Q: A phenylalanine sits among the charged residues of a helical surface on small ribosomal subunit protein uS3 from Encephalitozoon cuniculi. How does this 75-residue minibinder meet it?

Target: MSSDQVLERFMKNGLMNAELKEFFEKALVNEGFSTMELRMQETPIKIILKVAKPHEAIGEKKFRLRQFQHLAAQRLEVPDESVEIVVEKVHEKGLCALIQANFIREKILGGVQYRRAVNMALKTARHAKAQGCQIIVSGKLKGQRAKSVKFQDGVLIHSGDAVKDYINTGYATVETKQGVIGIQVRIMLPYDPEGVLGPNYPLPDRITILEPSEIQ

Starting binder: HHMSLSEQYLRELGKEIRRRVIKRFMRRYRRLLRRLRRRKRRVGGGEEGERIQRAIRLVQRALKLLRRYLREVDQ

In silico complex, binder last:
Amino acid sequence: MSSDQVLERFMKNGLMNAELKEFFEKALVNEGFSTMELRMQETPIKIILKVAKPHEAIGEKKFRLRQFQHLAAQRLEVPDESVEIVVEKVHEKGLCALIQANFIREKILGGVQYRRAVNMALKTARHAKAQGCQIIVSGKLKGQRAKSVKFQDGVLIHSGDAVKDYINTGYATVETKQGVIGIQVRIMLPYDPEGVLGPNYPLPDRITILEPSEIQ
Amino acid sequence: HHMSLSEQYLRELGKEIRRRVIKRFMRRYRRLLRRLRRRKRRVGGGEEGERIQRAIRLVQRALKLLRRYLREVDQ
């Protein structure tokens, strides 16, 4: 039926996008994978990967890039020539929540106390000129009882249309002998007129919004 | 020092990820289905009730597709 064909196309496109994103997220973790954009409407189909270390993602003589192209083409069910992978550099790792979440993950796996790992990530975000950074760590942190601890530096917006553009969110998990530790990083990006490090439009005046709250 | 991943390793990684993603979508749709059924019981009939019932049938068809896709990964 045509309605079942529409449903199946919708489901396949969503699955392909999610699968490719998770594949590159895992395959490129050491190269600092940040995000993927899949443009299926273009000819050739474009996969835009933003990573911290693009030369390492491409490999010598583009060997890794061609492997990725082949596998992506097989998943998209198109010829290799119909897929183009573009690797772009992440300009500021401190503004990429996924990179920071994986940083905390690696530090905890390496035996660093979670508070110290989180504080390092908060400092990195501050140095990158983020407007704010929130990190939530949950699981069995200092004992057998699970708990959730929230760390925050600076300001984050929590609702409104601007959240889509200003808040960068990343998740990571750590599998320890005692269980799973969850990491959520949220970074409020700076206003950037060039649109490279953050949105190219300013937010409404925060002072006006916060004026009534001085009475605590 | 980065080493190129063998083609065989990358293919097995892709299959494992496909399995994981499909199962994740199935969990989301099962959760959605439960919420829709609960809402249908509260609303009952009428125009809103029929809208919810159509959504339930759509989610059921999506779950059927996902179960088929999961079987196909292992073939």

A: The binder's helix 1 covers the target's Phe23 and runs past its Glu19 and Glu22, while helix 2 lies against the target's Glu8, Met11 and Leu15. The structures are computed, so every binding effect is a prediction, not a measurement. Each variant is compared with the template, the best design so far.

Q: In helix 1, Ile17 rests on the target's Glu19, Glu22 and Phe23, Arg18 pairs with its Glu19, and Ile22 grazes its Leu15. Is binding preserved in I17R+R18H+I22E?

A: No, predicted binding is greatly reduced, and no reliable pose emerges. Putting charges in place of hydrophobic side chains may be responsible, but the substitutions can't be separated.

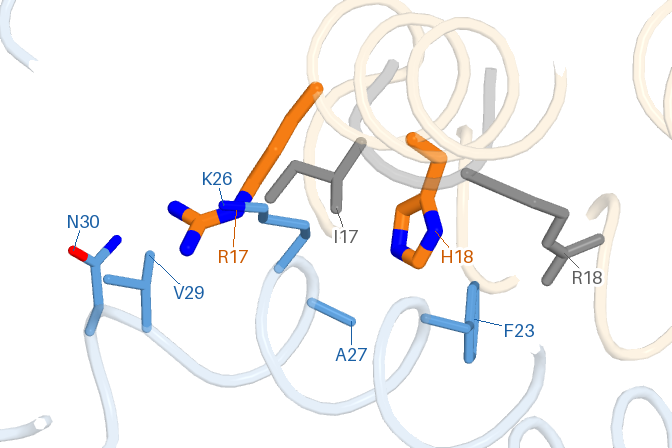
I17R and R18H near target Phe23, Lys26 and Ala27, with the old binder overlaid on the new pose, old side chains gray, new ones orange and target residues blue. These views use one predicted model apiece and draw its polar contacts as dashes; the discussion ignores those that don't recur across predictions.

Q: The binder's Arg11 touches target Leu71, Val21 touches target Ala18, and Tyr69, in helix 2, hydrogen-bonds to target Glu8. What is the expected affinity change for R11K+V21I+Y69F?

A: A decrease. All three keep their packing, and Ile21 also reaches target Glu22, but Phe69 has no hydroxyl for the hydrogen bond. That loss or the extra bulk at 21 could contribute.

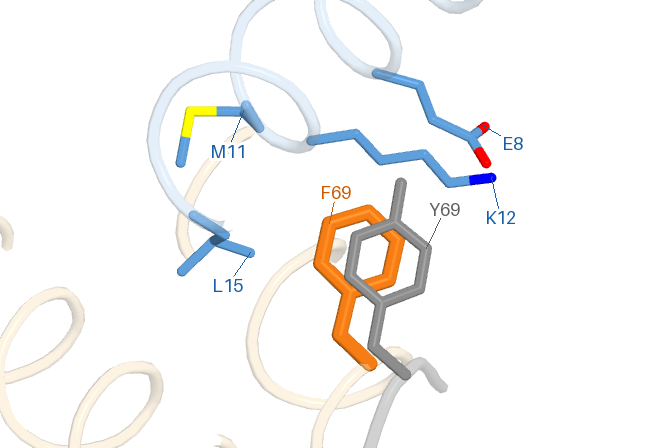
Y69F beside target Glu8, Met11, Lys12 and Leu15.

Q: I17K alone replaces the isoleucine lying against target Glu19, Glu22 and Phe23. Is binding stronger or weaker?

A: Weaker, in the prediction. Lys17 leaves target Phe23 and sits near the like charge of target Lys26, and the binder's Leu10 and Leu13 lose the ring too. This spot appears to need a nonpolar side chain.

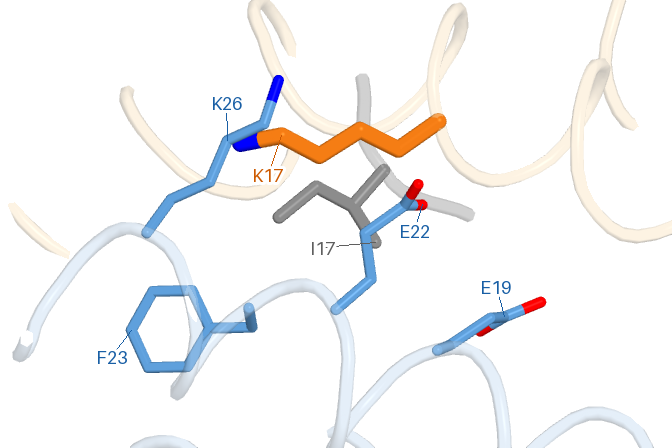
I17K with target Glu19, Glu22, Phe23 and Lys26.

Q: Arg18 forms a salt bridge with target Glu19, Phe25 in helix 1 covers target Gly14, Leu15 and Ala18, and Leu58 in helix 2 meets target Leu7. Does R18M+F25W+L58T weaken binding?

A: No, modelled binding looks unaffected, and the template stays. Met18 lies against target Glu19 and Arg75, Trp25 trades target Ala18 for Met11, and Thr58 hardly reaches target Leu7. The changes may be individually mild, or may offset one another.

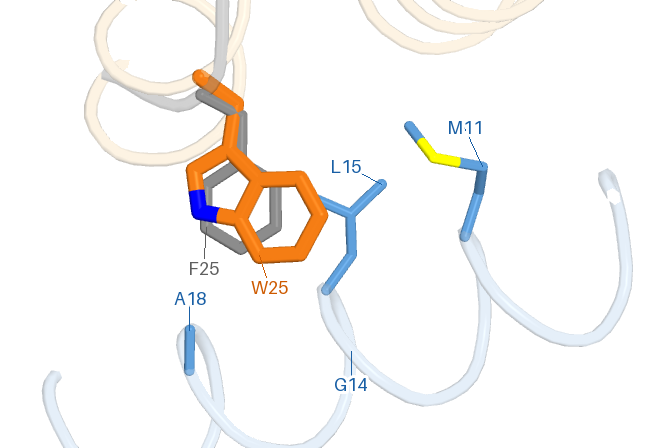
F25W over target Met11, Gly14, Leu15 and Ala18.

Q: Leu13 in helix 1 contacts target Phe23 and Lys26, while Arg18 and Arg68 pair with target Glu19 and Glu8. Is binding preserved in L13D+R18H+R68H?

A: Not quite; it's predicted to be slightly reduced. The pose shifts, Asp13 pairs with target Lys26, His18 hydrogen-bonds to target Glu19, and His68 has no lasting partner. The new polar contacts may partly repay the packing lost on target Phe23.

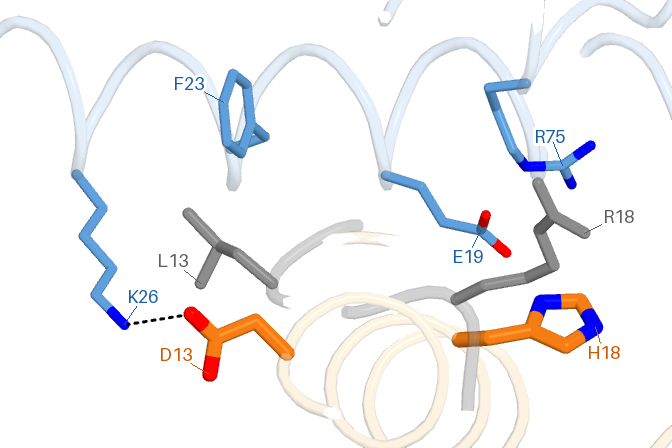
R18H and L13D with target Glu19, Phe23, Lys26 and Arg75.

Q: Ile17 sits against target Phe23, Arg18 pairs with target Glu19, and Arg61 in helix 2 pairs with target Asp4. What affinity change is expected for I17V+R18M+R61Y?

A: A slight increase, and this becomes the template. Val17 keeps isoleucine's contacts, Met18 rests on target Glu19, and Tyr61 lies across target Asp4 and Leu7. Packing seems able to stand in for these salt bridges, though no single substitution can be credited.

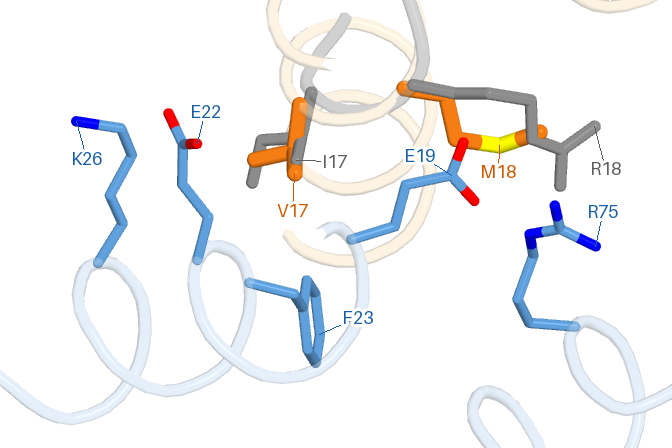
I17V and R18M beside target Glu19, Glu22, Phe23 and Arg75.

Q: Val21 touches target Ala18 and Glu19, Ala62 in helix 2 faces target Met11, and Tyr69 bonds to target Glu8. Pick the word for V21I+A62I+Y69W: stronger or weaker?

A: Far weaker, by prediction, and the binder can't be placed with confidence. Each substitution enlarges a side chain already in contact, so crowding is a plausible cause.

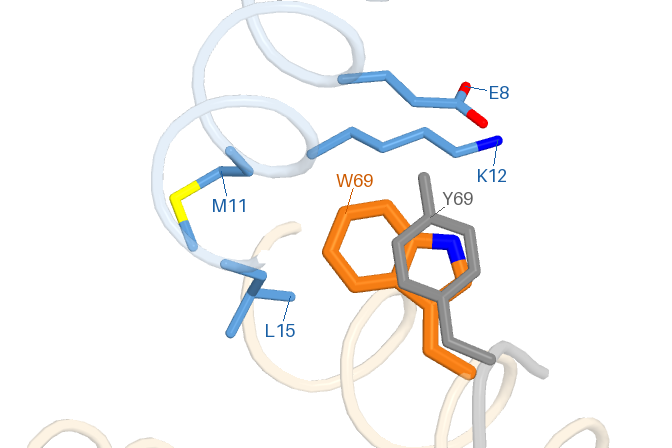
Y69W near target Glu8, Met11, Lys12 and Leu15.

Q: Besides its hydrogen bond, Tyr69 lays its ring against target Glu8, Lys12 and Leu15. Does Y69K weaken binding?

A: Yes, it's predicted to. Lys69 abandons those residues for a salt bridge with target Glu77, and Ala62 loses target Met11. A flexible, charged chain apparently can't replace the ring's broad packing.

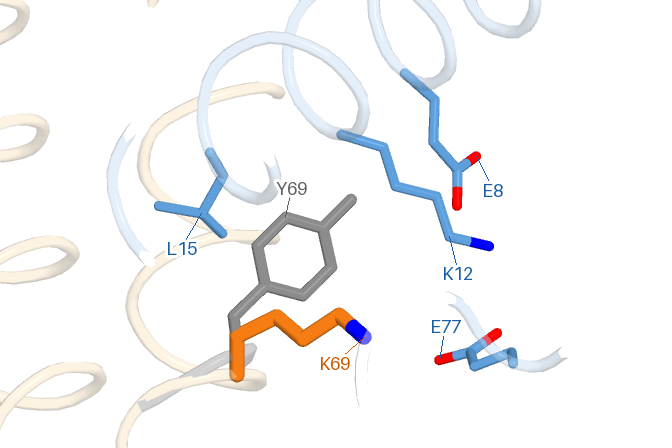
Y69K with target Glu8, Lys12, Leu15 and Glu77.

Q: Met18 rests on target Glu19; in helix 2, Arg57 has no steady partner and Leu58 only brushes target Leu7. Is binding preserved in M18R+R57D+L58E?

A: Yes, essentially preserved in the model, so the template is unchanged. Arg18 regains its salt bridge to target Glu19. Asp57 and Glu58 make little or no contact, which may be why acids are tolerated there.

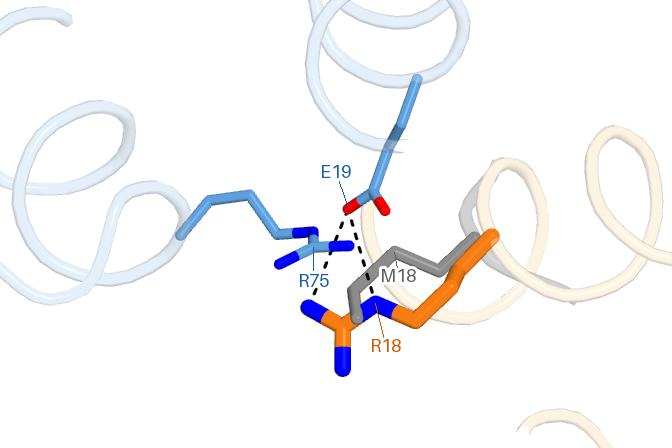
M18R beside target Glu19 and Arg75.

Q: What is the expected affinity change for M18R alone, replacing only that methionine against target Glu19?

A: A slight increase, making this the template. Arg18 pairs with target Glu19 and also lies along target Arg75. The nearby positive charge may cancel part of the salt bridge's benefit.

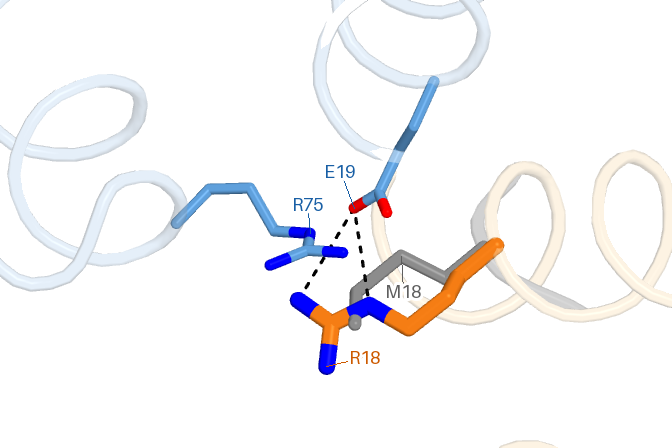
M18R with target Glu19 and Arg75.

Q: Glu7, early in helix 1, grazes target Gln67 and His70, while Arg24 and Arg68 pair with target Glu22 and Glu8. Is E7Q+R24Y+R68Y stronger or weaker?

A: Weaker, as computed. Gln7 hydrogen-bonds to target Gln67, but neither tyrosine finds a stable contact. Giving up the salt bridges probably outweighs the new bond.

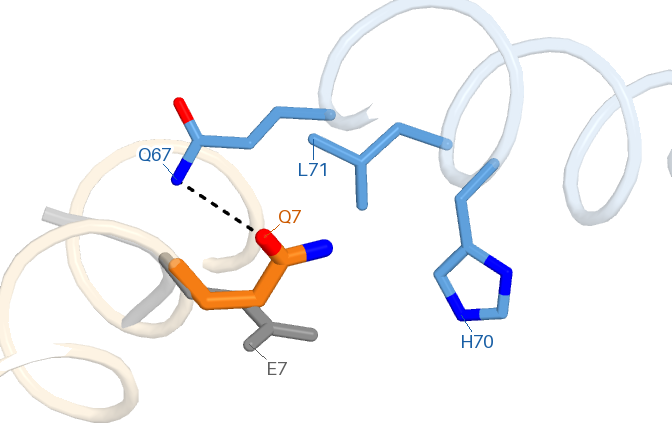
E7Q near target Gln67, His70 and Leu71.

Q: Along helix 2, Tyr61 covers target Asp4 and Leu7, Leu65 touches target Glu8, and Tyr69 bonds to that same glutamate. Does Y61R+L65I+Y69F weaken binding?

A: No, predicted binding looks unaffected, and the template holds. Arg61 pairs with target Asp4, Ile65 adds target Leu7, and Phe69 keeps the ring's packing. The hydroxyl at 69 thus seems dispensable, at least in this combination.

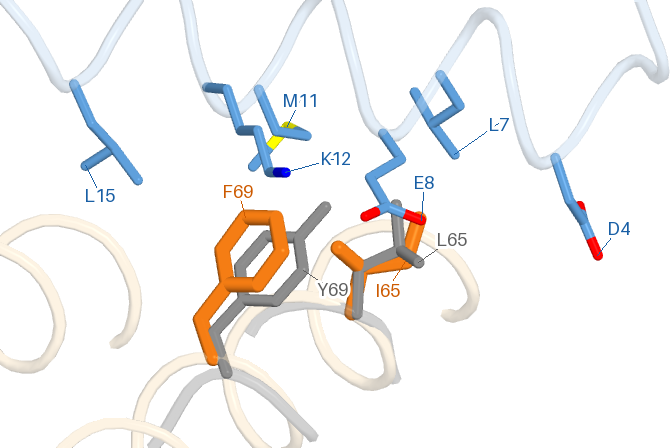
Y69F and L65I against target Leu7, Glu8, Lys12 and Leu15.

Q: In helix 1, the binder's Gly14 scarcely reaches target Glu19 and Phe23, Arg20 pairs with target Glu22, and Ile22 skims target Leu15. Is binding preserved in G14L+R20H+I22F?

A: Yes, it's predicted to be about the same, and the template stays. Leu14 meets target Phe23, Phe22 meets target Leu15, and His20 hydrogen-bonds to target Glu22. The added packing may be balanced by the lost salt bridge, or by Tyr69 switching its hydrogen bonding from target Glu8 to Glu19 and Arg75.

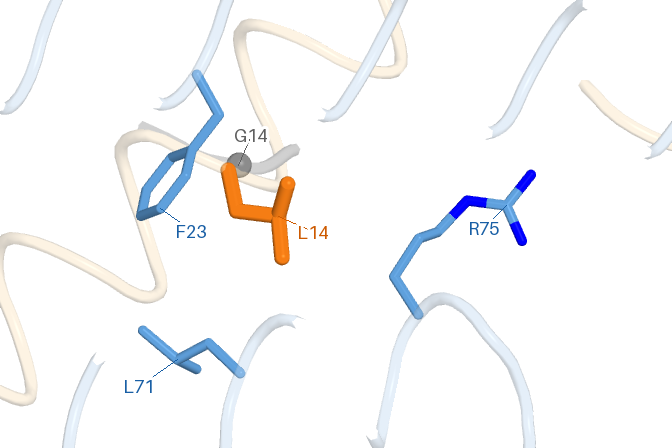
G14L beside target Phe23, Leu71 and Arg75.

Q: Leu13 nestles among target Phe23, Lys26 and Ala27. What affinity change is expected for L13F?

A: A large decrease. Phe13 keeps target Phe23 and Lys26 but loses Ala27, and the binder's Arg11 comes off target Leu71. The rigid ring may fit poorly, though these contacts don't explain so large a drop.

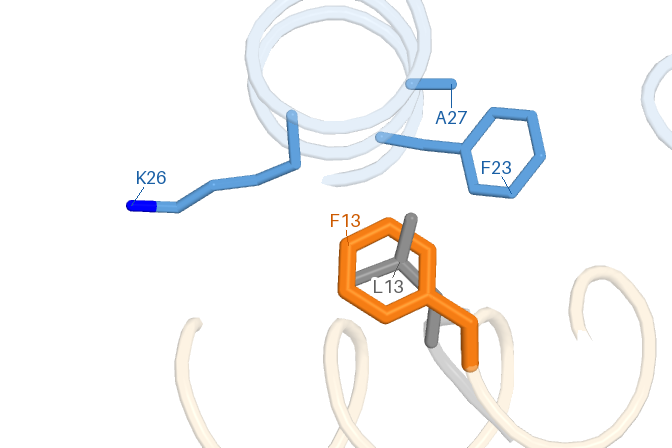
L13F with target Phe23, Lys26 and Ala27.

Q: With Leu13 in that same niche, Val21 on target Ala18 and Glu19, and Leu65 on target Glu8, which word suits L13V+V21L+L65S: stronger or weaker?

A: Much weaker in the prediction, with no dependable pose. Shortening 13 and 65 may remove packing, while lengthening 21 may crowd the target helix; their shares are unknown.

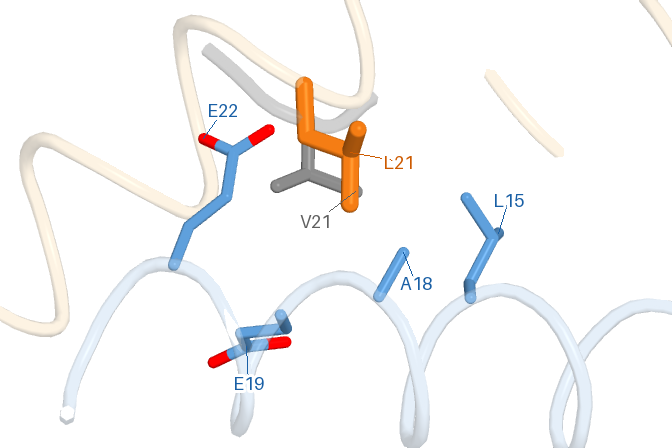
V21L near target Leu15, Ala18, Glu19 and Glu22.

Q: Phe25 covers target Gly14, Leu15 and Ala18, and both Arg68 and Tyr69 engage target Glu8. Does F25Y+R68K+Y69I weaken binding?

A: Yes, in the model it does. Tyr25 loses target Gly14, Lys68 holds no steady contact, and Ile69 only brushes target Leu15. The binder's Ala62 and Leu66 also leave target Met11. The resemblance to Y69K suggests that losing the ring at 69 contributes.

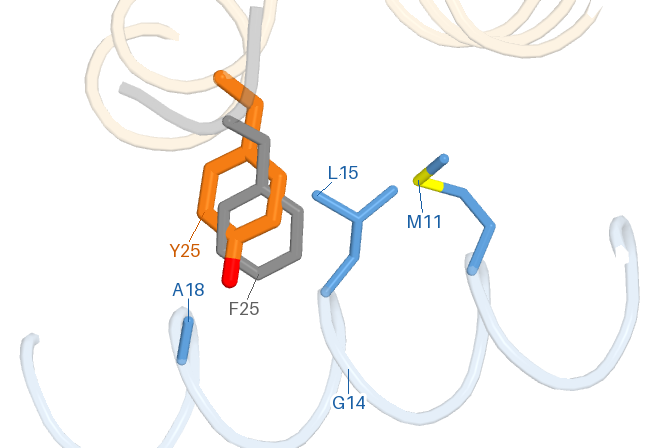
F25Y over target Met11, Gly14, Leu15 and Ala18.

Q: Arg11 touches target Leu71 and bonds to target Gln74, the binder's Gly14 hardly meets target Phe23, and Arg18 pairs with target Glu19. Is binding preserved in R11Q+G14M+R18M?

A: Preserved and improved, by prediction, so this becomes the template. Gln11 keeps target Leu71, Met14 settles against target Phe23, and Met18 lies along target Glu19 and Arg75. Methionine at 14 plausibly fills a gap and favors a helix more than glycine does, but no variant isolates it.

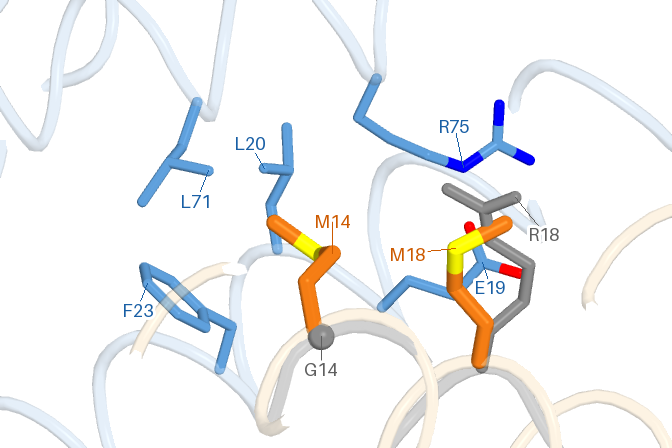
R18M and G14M among target Glu19, Leu20, Phe23, Leu71 and Arg75.

Q: Ser6 in helix 1 hydrogen-bonds to target Gln67, Met18 touches target Glu19 and Arg75, and Leu65 touches target Glu8. What is the expected affinity change for S6Q+M18R+L65V?

A: None to speak of, and the template stays. Gln6 keeps the bond, Arg18 pairs with target Glu19, and Val65 adds target Met11. Repulsion from target Arg75 may again limit what arginine offers.

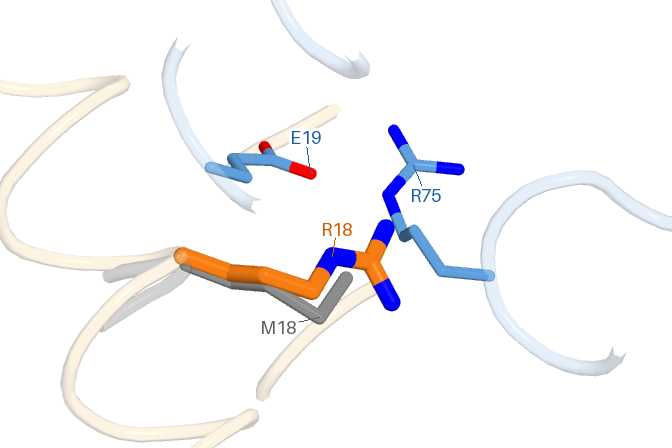
M18R next to target Glu19 and Arg75.

Q: Which design is best overall?

A: The one carrying R11Q+G14M+I17V+R18M+R61Y, which is predicted to bind far better than the start and has a confidently modelled interface.

Its sequence: HHMSLSEQYLQELMKEVMRRVIKRFMRRYRRLLRRLRRRKRRVGGGEEGERIQRAIRLVQYALKLLRRYLREVDQ

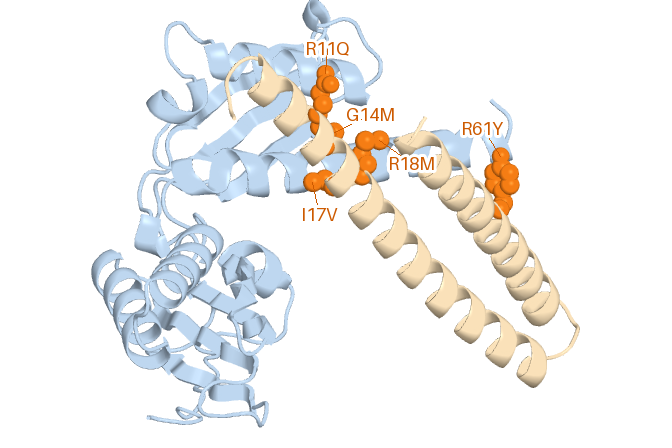
The whole final complex, with the target pale blue, the binder pale orange and side chains that differ from the start as orange spheres.

Q: What does this target want from a binder?

A: The predictions favor nonpolar, nonaromatic side chains around target Phe23: the binder's Leu10, Leu13 and Met14, with valine or isoleucine at 17. Further along, they favor a compact Val21 against target Ala18, a ring at 25 over target Leu15, a small Ala62 against target Met11, and tyrosine or perhaps phenylalanine at 69. The binder's Arg20 and Arg24 complement target Glu22, and its Arg68 complements target Glu8. Position 18 accepts arginine or methionine, 61 accepts tyrosine or arginine, and 57 and 58 look permissive.

The clearest things to avoid, by prediction, are phenylalanine at 13 and lysine at 17 or 69. Enlarging 21 or 62, or removing the salt bridges at 24 and 68, also looks unfavorable, though that evidence comes only from combined substitutions.